# Substitutions in a minibinder against C. elegans TAG-225

The target is TAG-225, a putative metalloproteinase inhibitor from Caenorhabditis elegans; the sequence here may cover just one domain. The site is a patch of strands and adjoining loops, with exposed valines among lysines and arginines.

Target sequence: CKCREQSTKESFCNAHWVSHVKVKVRVGKQGLPEGSERKGLNNLRYTVQHVEVFKKPSNMTTLPDEIFTPSEAPACGLKIAAGHEYLLAGRVEGPNALYTVLCGQVLPDDRSQTSFENVLEWKNVPQTLQSQVKSIKC

Starting binder, 69 residues in four helices: GISPRMQRLVNMLEEMEMADISEKGKRTLKRLFRQVKNGEISEAEAERLLLKHLPQYARDLRWMIREVQ

In silico complex, binder last:
Amino acid sequence: CKCREQSTKESFCNAHWVSHVKVKVRVGKQGLPEGSERKGLNNLRYTVQHVEVFKKPSNMTTLPDEIFTPSEAPACGLKIAAGHEYLLAGRVEGPNALYTVLCGQVLPDDRSQTSFENVLEWKNVPQTLQSQVKSIKC
Amino acid sequence: GISPRMQRLVNMLEEMEMADISEKGKRTLKRLFRQVKNGEISEAEAERLLLKHLPQYARDLRWMIREVQ
Repeated sequence: CKCREQSTKESFCNAHWVSHVKVKVRVGKQGLPEGSERKGLNNLRYTVQHVEVFKKPSNMTTLPDEIFTPSEAPACGLKIAAGHEYLLAGRVEGPNALYTVLCGQVLPDDRSQTSFENVLEWKNVPQTLQSQVKSIKC
Repeated sequence: GISPRMQRLVNMLEEMEMADISEKGKRTLKRLFRQVKNGEISEAEAERLLLKHLPQYARDLRWMIREVQ
């Protein structure tokens, strides 16, 4: 999986939702037959707590607590850990399903402080980025 | 042995992560997995017991059960 470099504002404004999440449960769908239409697509499901929502679609009063991602790294699946907190961004799939991938996550413009990471655990989100996500206008 | 469907469910349960699961909950999962593998309970009974004993994860478990069908 290879991601286009984006500024903080680009990634924030391209995302449909941006949230400080706590991951409660991760479940995967494994053992699907080879060649299955659904293999590698949205086969990881996270149950999360949205600690603070920075952006959501205008047609949603609240964000759903389920987030889907591909199970396989070549499909840009995002592997995050239960019991950890993240600054997470994604898009809406269908009428109300939250979807996320390794690419397009919100990162600081100064990449030297977060080198090699495609998604930030909340404890590693710089205070300047925390302030920025509360004030970005798209 | 166990059916291919039940083997898929077992694999999903083994890789499931739960931030707040108790040690008792972990033991319950391991016991149910062993009982199905050993033929001590049916697949249907195992699914019922999973939902009964781990109700805080019921939505996650129901999703898993549907996805192995």

All structures and binding outcomes here are computed, not measured. Each step modifies the parent, meaning the best design so far. Residues belong to the binder unless labelled as the target's.

## Step 1: Met64Ala

Met64, in helix 4, rests against target Val27. The Met64Ala variant is predicted to bind far worse, and no reliable pose emerges. Losing hydrophobic cover over the valine may be the cause, at least with these neighbouring residues. The parent stays.

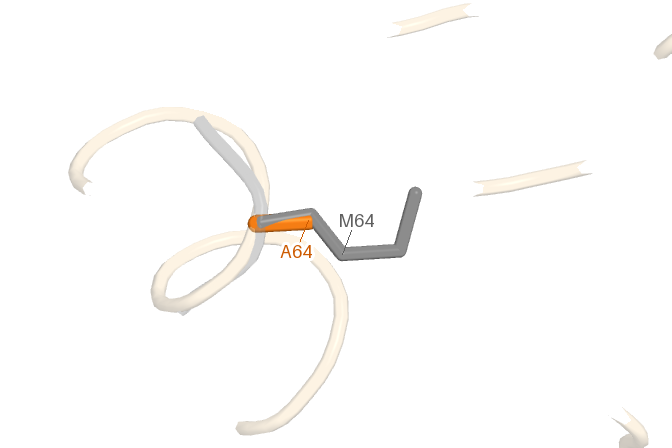
Met64Ala with the parent overlaid on the new pose, old side chain gray and new orange; target residues, blue in other close-ups, are too distant to appear. Only one of the repeated predictions is pictured each time, with dashes for its possible hydrogen bonds; a bond that most other predictions lack is treated as absent in the text.

## Step 2: Asn11Asp

Asn11, in helix 1, has no steady contact with the target. Computed against the parent, Asn11Asp comes out slightly positive for binding. The aspartate finds no partner either, so contacts don't explain the gain, though a negative charge may suit this basic site. The substitution is carried forward.

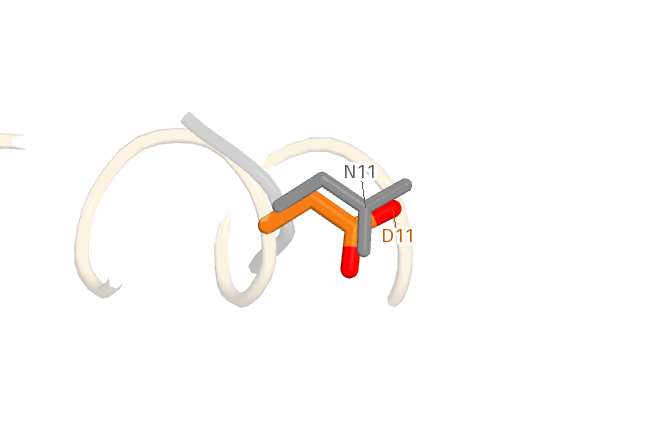
Asn11Asp, with no target residue near enough to show.

## Step 3: Arg59Lys + Met64Ala + Glu67Gln

All three sit in helix 4. Arg59 forms a salt bridge with target Asp65 but lies near the like charge of target Arg45. Met64 touches target Val27, and Glu67 touches target Gln30. With these substitutions, predicted affinity rises, and the variant becomes the parent.

Lys59 keeps the salt bridge without the close approach to target Arg45, Ala64 only grazes target Val27, and Gln67 lies against target Lys29. Reduced repulsion is a plausible reason, but it isn't isolated. Met64Ala, so costly on its own, is tolerated in this company.

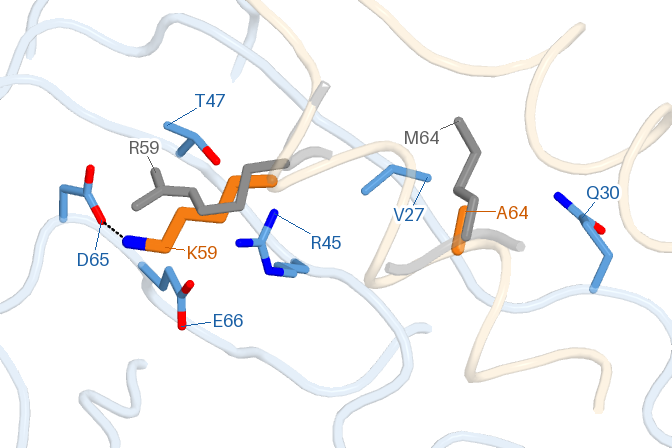
Arg59Lys and Met64Ala, with target Val27, Arg45, Asp65 and Glu66.

## Step 4: Glu15Asn + Met16Phe + Glu17Asp + Gln67Leu

Glu15, ending helix 1, hydrogen-bonds to target Gln30. In the next loop, Met16 covers target Val25 and Val27, while Glu17 pairs with target Arg26 through both backbone and charge. Gln67 touches target Lys29. This variant is expected to bind far worse and is dropped.

Asp17 keeps the backbone pairing but loses the salt bridge, and Phe16 reaches only target Val27. Asn15 makes a backbone hydrogen bond to target Arg26, and Leu67 shifts to target Gln30. Trp63 also leaves target Val27 and Phe68 and hydrogen-bonds to target Gln30. Poorer hydrophobic packing and the lost charge pair may both contribute.

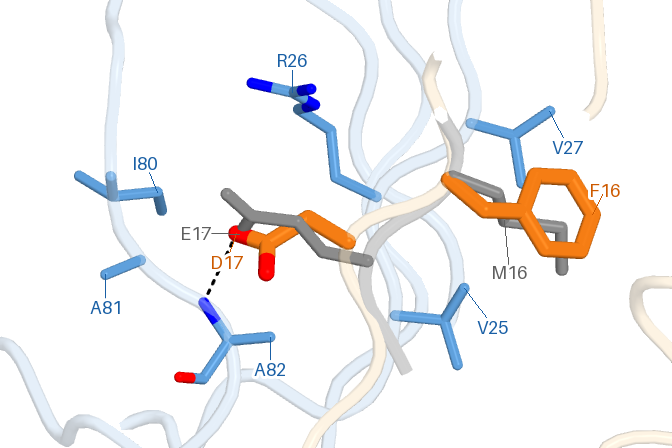
Glu17Asp and Met16Phe, with target Val25, Arg26, Val27 and Ala82.

## Step 5: Glu15Asp + Thr28Ile + Phe33Ala + Ala64Thr

Glu15 bonds to target Gln30, and Ala64 brushes target Val27. Thr28 and Phe33, in helix 2, make no lasting target contact. Against the parent, the computed outcome is strongly negative, so nothing is kept.

Several new contacts look attractive: Asp15 engages target Arg26 and Gly28, Thr64 meets target Val27, and Asp11 pairs with target Lys29. However, Met16 and Met18 both lose target Val25, and Met12 loses target Gln30. Those losses may outweigh the gains, and removing Phe33 could weaken the binder's own fold.

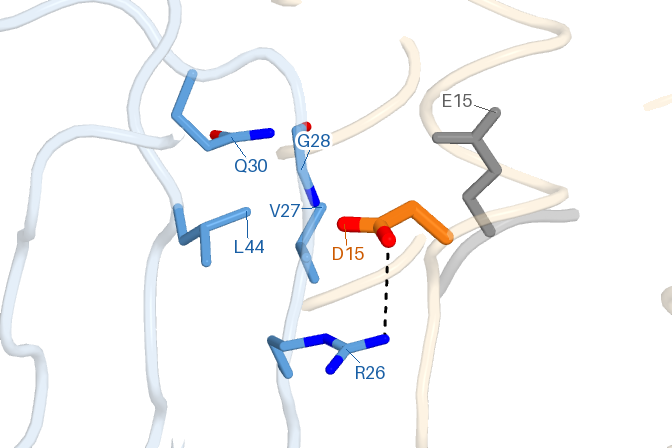
Glu15Asp, with target Arg26, Val27, Gly28 and Gln30.

## Step 6: Met12Ser + Met18Gln + Asp60Met + Trp63Ser

Met12, in helix 1, lies along target Gly28 to Gln30, and loop residue Met18 touches target Val25. In helix 4, Asp60 forms a salt bridge with target Arg45 and a hydrogen bond with target Thr47, while Trp63 sits against target Val27, Arg45 and Phe68.

With these changes, modelled affinity falls sharply, and the parent stands. No dependable pose remains, probably because three hydrophobic side chains and a charge pair disappear together.

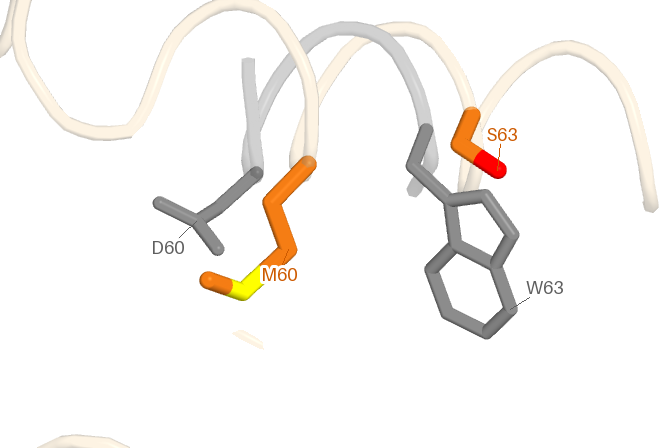
Trp63Ser and Asp60Met, with the parent overlaid on the new pose and no target residue in range.

## Step 7: Met16Phe + Glu17Asp + Thr28Ile + Trp63Phe

Met16 covers target Val25 and Val27, Glu17 holds target Arg26, and Trp63 spans target Val27, Arg45 and Phe68. Thr28 has no target partner. The variant is predicted to bind much more weakly and is set aside.

This time Phe16 keeps both valines and Asp17 keeps the salt bridge, while Ile28 stays off the target. Phe63, though, reaches only target Arg45, and Met12, Met18 and Ala19 each lose some packing. As in step 4, position 63 gives up target Val27 and Phe68, suggesting that this contact matters. Both steps also share Met16Phe + Glu17Asp, so the causes can't be separated.

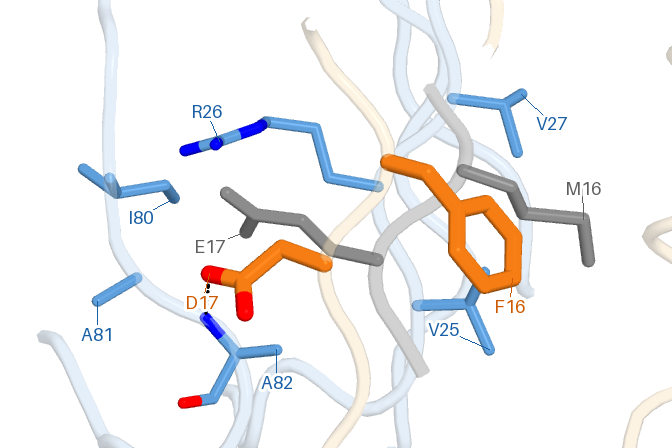
Glu17Asp and Met16Phe beside target Val25 to Val27 and Ile80 to Ala82.

## Step 8: Ile21Val

Ile21 lies in the loop after helix 1, without a steady target contact. Computed against the parent, Ile21Val is negative for binding and isn't kept. Val21 has no target partner either, so the contacts offer no explanation.

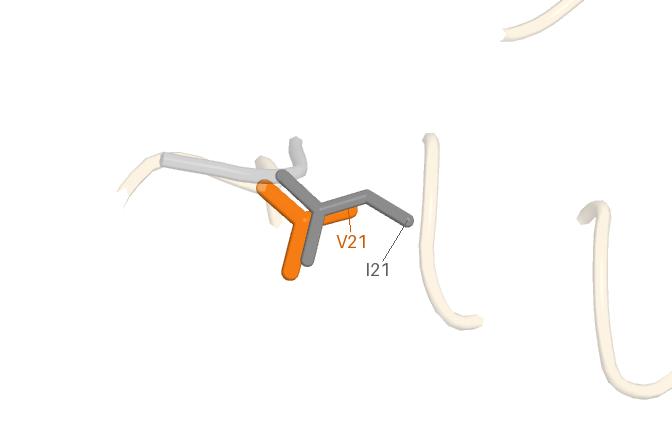
Ile21Val, with no target residue close enough to draw.

## Step 9: Glu15Asp + Ile21Val + Ala46Phe + Leu54Phe

Glu15 hydrogen-bonds to target Gln30. Ile21, Ala46 in helix 3 and Leu54 in the loop beyond it have no regular target contacts. With the four substitutions, predicted affinity rises, and all pass into the new parent.

Asp15 makes a salt bridge and a backbone hydrogen bond with target Arg26, while the other three remain off the interface. Met12 loses target Gln30, and Lys59 loses its bridge to target Asp65. The new charge pair may help, and the phenylalanines may improve the binder's internal packing. Still, Glu15Asp was part of a losing set and Ile21Val lost alone, so credit belongs to the combination.

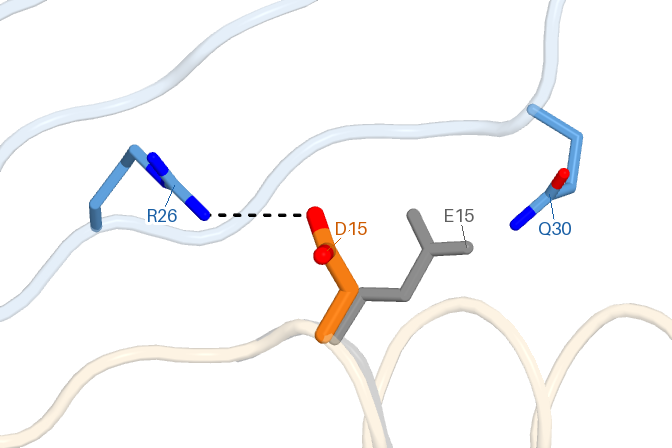
Glu15Asp, with target Arg26 and Gln30.

## Step 10: Met12Ile + Met16Phe + Lys59Glu + Trp63Glu

Met12 now touches target Val27 and Gly28, and Met16 covers target Val25 and Val27. Lys59 only skims target Arg45, Asp65 and Glu66, whereas Trp63 nestles among target Val27, Gly28, Asn43, Arg45 and Phe68.

The variant is expected to bind far worse and is discarded. It can't be placed on the target with confidence. Acids might seem suited to target Arg45, but glutamate presumably can't replace tryptophan's broad packing surface.

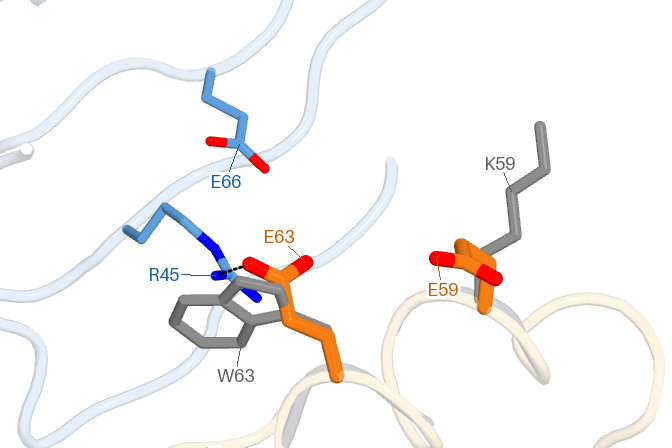
Trp63Glu and Lys59Glu, with target Arg45 and Glu66 and the parent overlaid on the new pose.

## Step 11: Met12Val + Met16Tyr + Lys59Trp

Both methionines meet target Val27, and Lys59 makes only glancing contacts. The computed comparison is strongly negative for binding, leaving the parent in place. With no trustworthy pose, I can only infer that a short branched residue and a rigid ring fit the strand less well than flexible methionines. The bulk of Trp59 could also interfere.

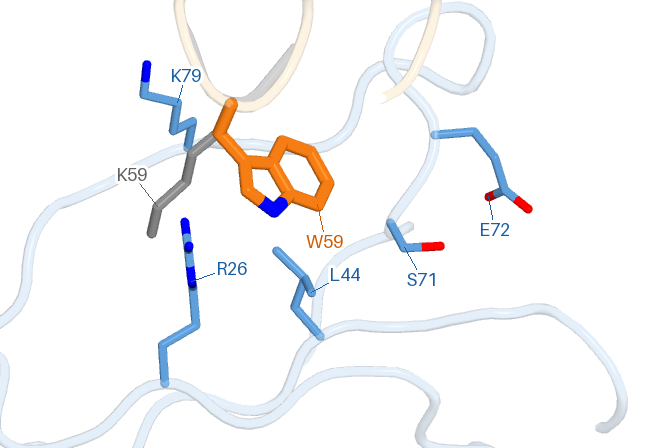
Lys59Trp, with the parent overlaid on the new pose and target Arg26, Leu44, Ser71, Glu72 and Lys79.

## Step 12: Val21Leu + Leu51Phe + Gln56Glu + Leu61Ile

Val21 and Gln56 sit in loops, Leu51 in helix 3 and Leu61 in helix 4. None touches the target consistently. With these substitutions, modelled affinity holds about steady, and the parent is retained.

The replacements also stay off the target. Elsewhere, Arg8 gains a salt bridge with target Glu34, Lys59 approaches the like charge of target Arg45, and Glu17 loses packing against target Ala82. These shifts may roughly cancel.

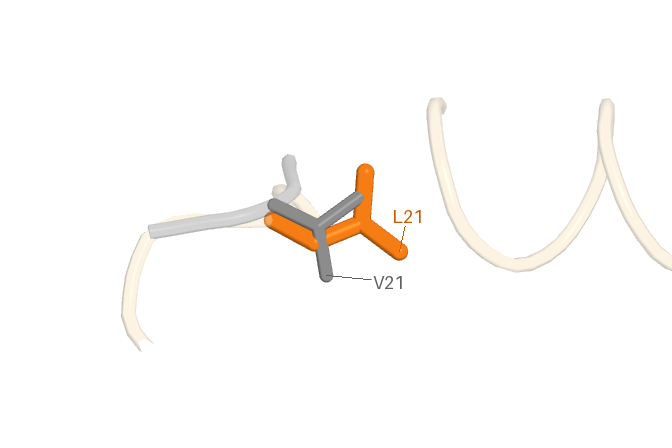
Val21Leu, with no target residue within drawing distance.

## Step 13: Met12Trp + Asp15Trp + Asp60Glu

Met12 rests on target Val27 and Gly28, Asp15 pairs with target Arg26, and Asp60 contacts target Val25, Arg45 and Thr47. This variant is predicted to bind far worse and goes no further. Its pose is uncertain. Trp15 can't form a salt bridge, two large rings may crowd the strand, and the longer Glu60 may overshoot its partners.

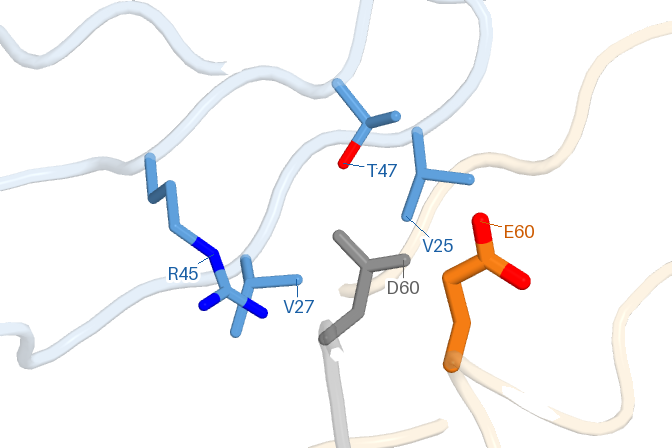
Asp60Glu, with target Val25, Val27, Arg45 and Thr47.

## Step 14: Asp15Glu + Lys59Ile + Ala64Asn

Asp15 engages target Arg26, Lys59 skims target Arg45, Asp65 and Glu66, and Ala64 grazes target Val27. Computed against the parent, the outcome is heavily negative, and the set is rejected.

No convincing pose is available to explain it. Earlier parents carried Glu15, so suspicion leans toward the branched Ile59 or toward Asn64, a polar residue and poor helix former next to a target valine.

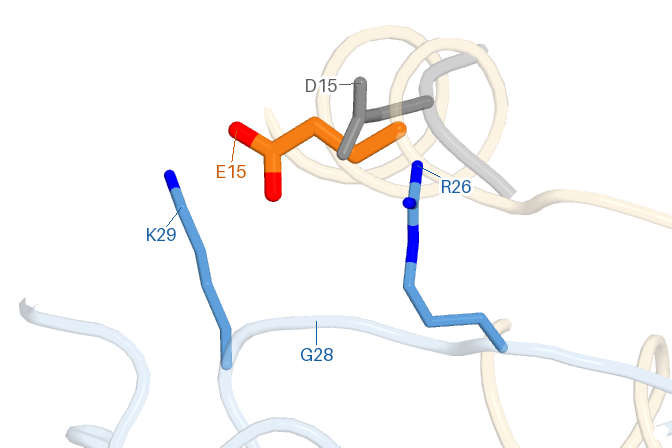
Asp15Glu, with target Arg26, Gly28 and Lys29.

## Step 15: Met12Leu

Met12 lies against target Val27 and Gly28. With leucine there, predicted affinity falls, so methionine stays. Leu12 keeps both contacts and adds target Gln30, which Gln67 also touches, and Lys59 pairs with target Glu66. Trp63, however, loses target Gly28. The contacts don't clearly explain the drop, though a branched side chain may fit less well beside the tryptophan.

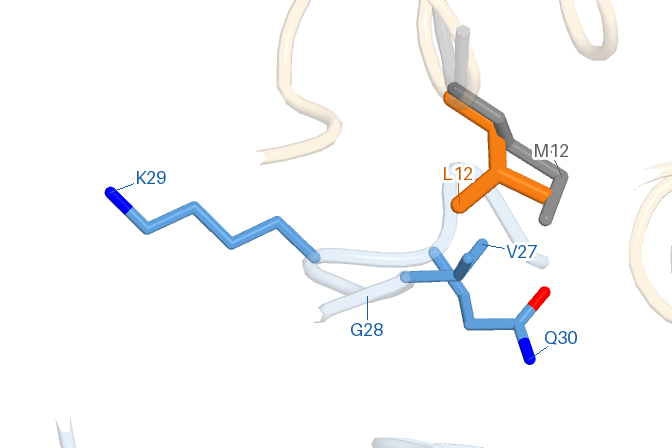
Met12Leu, with target Val27, Gly28, Lys29 and Gln30.

## The resulting design and what the target wants

The best design comes from step 9 and carries Asn11Asp + Glu15Asp + Ile21Val + Ala46Phe + Leu54Phe + Arg59Lys + Met64Ala + Glu67Gln. It is predicted to bind far better than the start, with a confidently modelled interface.

Final sequence: GISPRMQRLVDMLEDMEMADVSEKGKRTLKRLFRQVKNGEISEAEFERLLLKHFPQYAKDLRWAIRQVQ

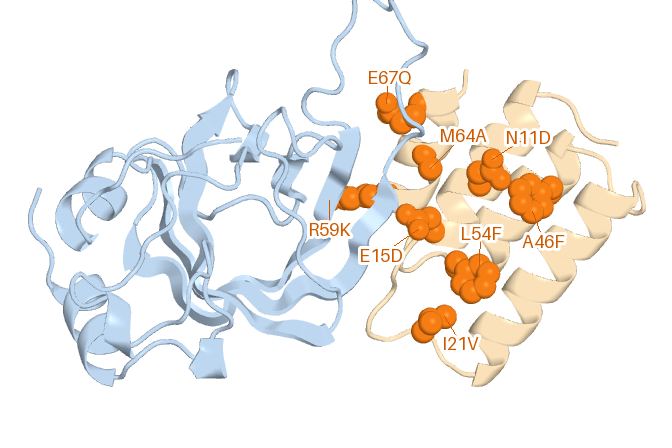
The final complex, with the target pale blue, the binder pale orange and side chains that differ from the start as orange spheres.

The predictions favor a binder loop running along the target strand, with backbone hydrogen bonds from Glu17 to target Arg26 and from Ala19 to target Lys24. They also favor acids facing the basic residues: Asp15 and Glu17 at target Arg26, Asp20 at target Lys24, and Asp60 at target Arg45.

The hydrophobic centre is target Val25 and Val27, covered by Met12, Met16, Met18, Tyr57 and Trp63. The preferred pattern is flexible methionines along the strand and a large aromatic at 63 that also reaches target Arg45 and Phe68.

The predictions argue against leucine at 12 and, less firmly because they were tested only in combinations, against aromatics at 16 or replacing Glu17, Asp60 or Trp63. Positions 15, 21 and 64 appear to depend on context, and extra salt bridges don't guarantee better predicted binding when the central packing slips.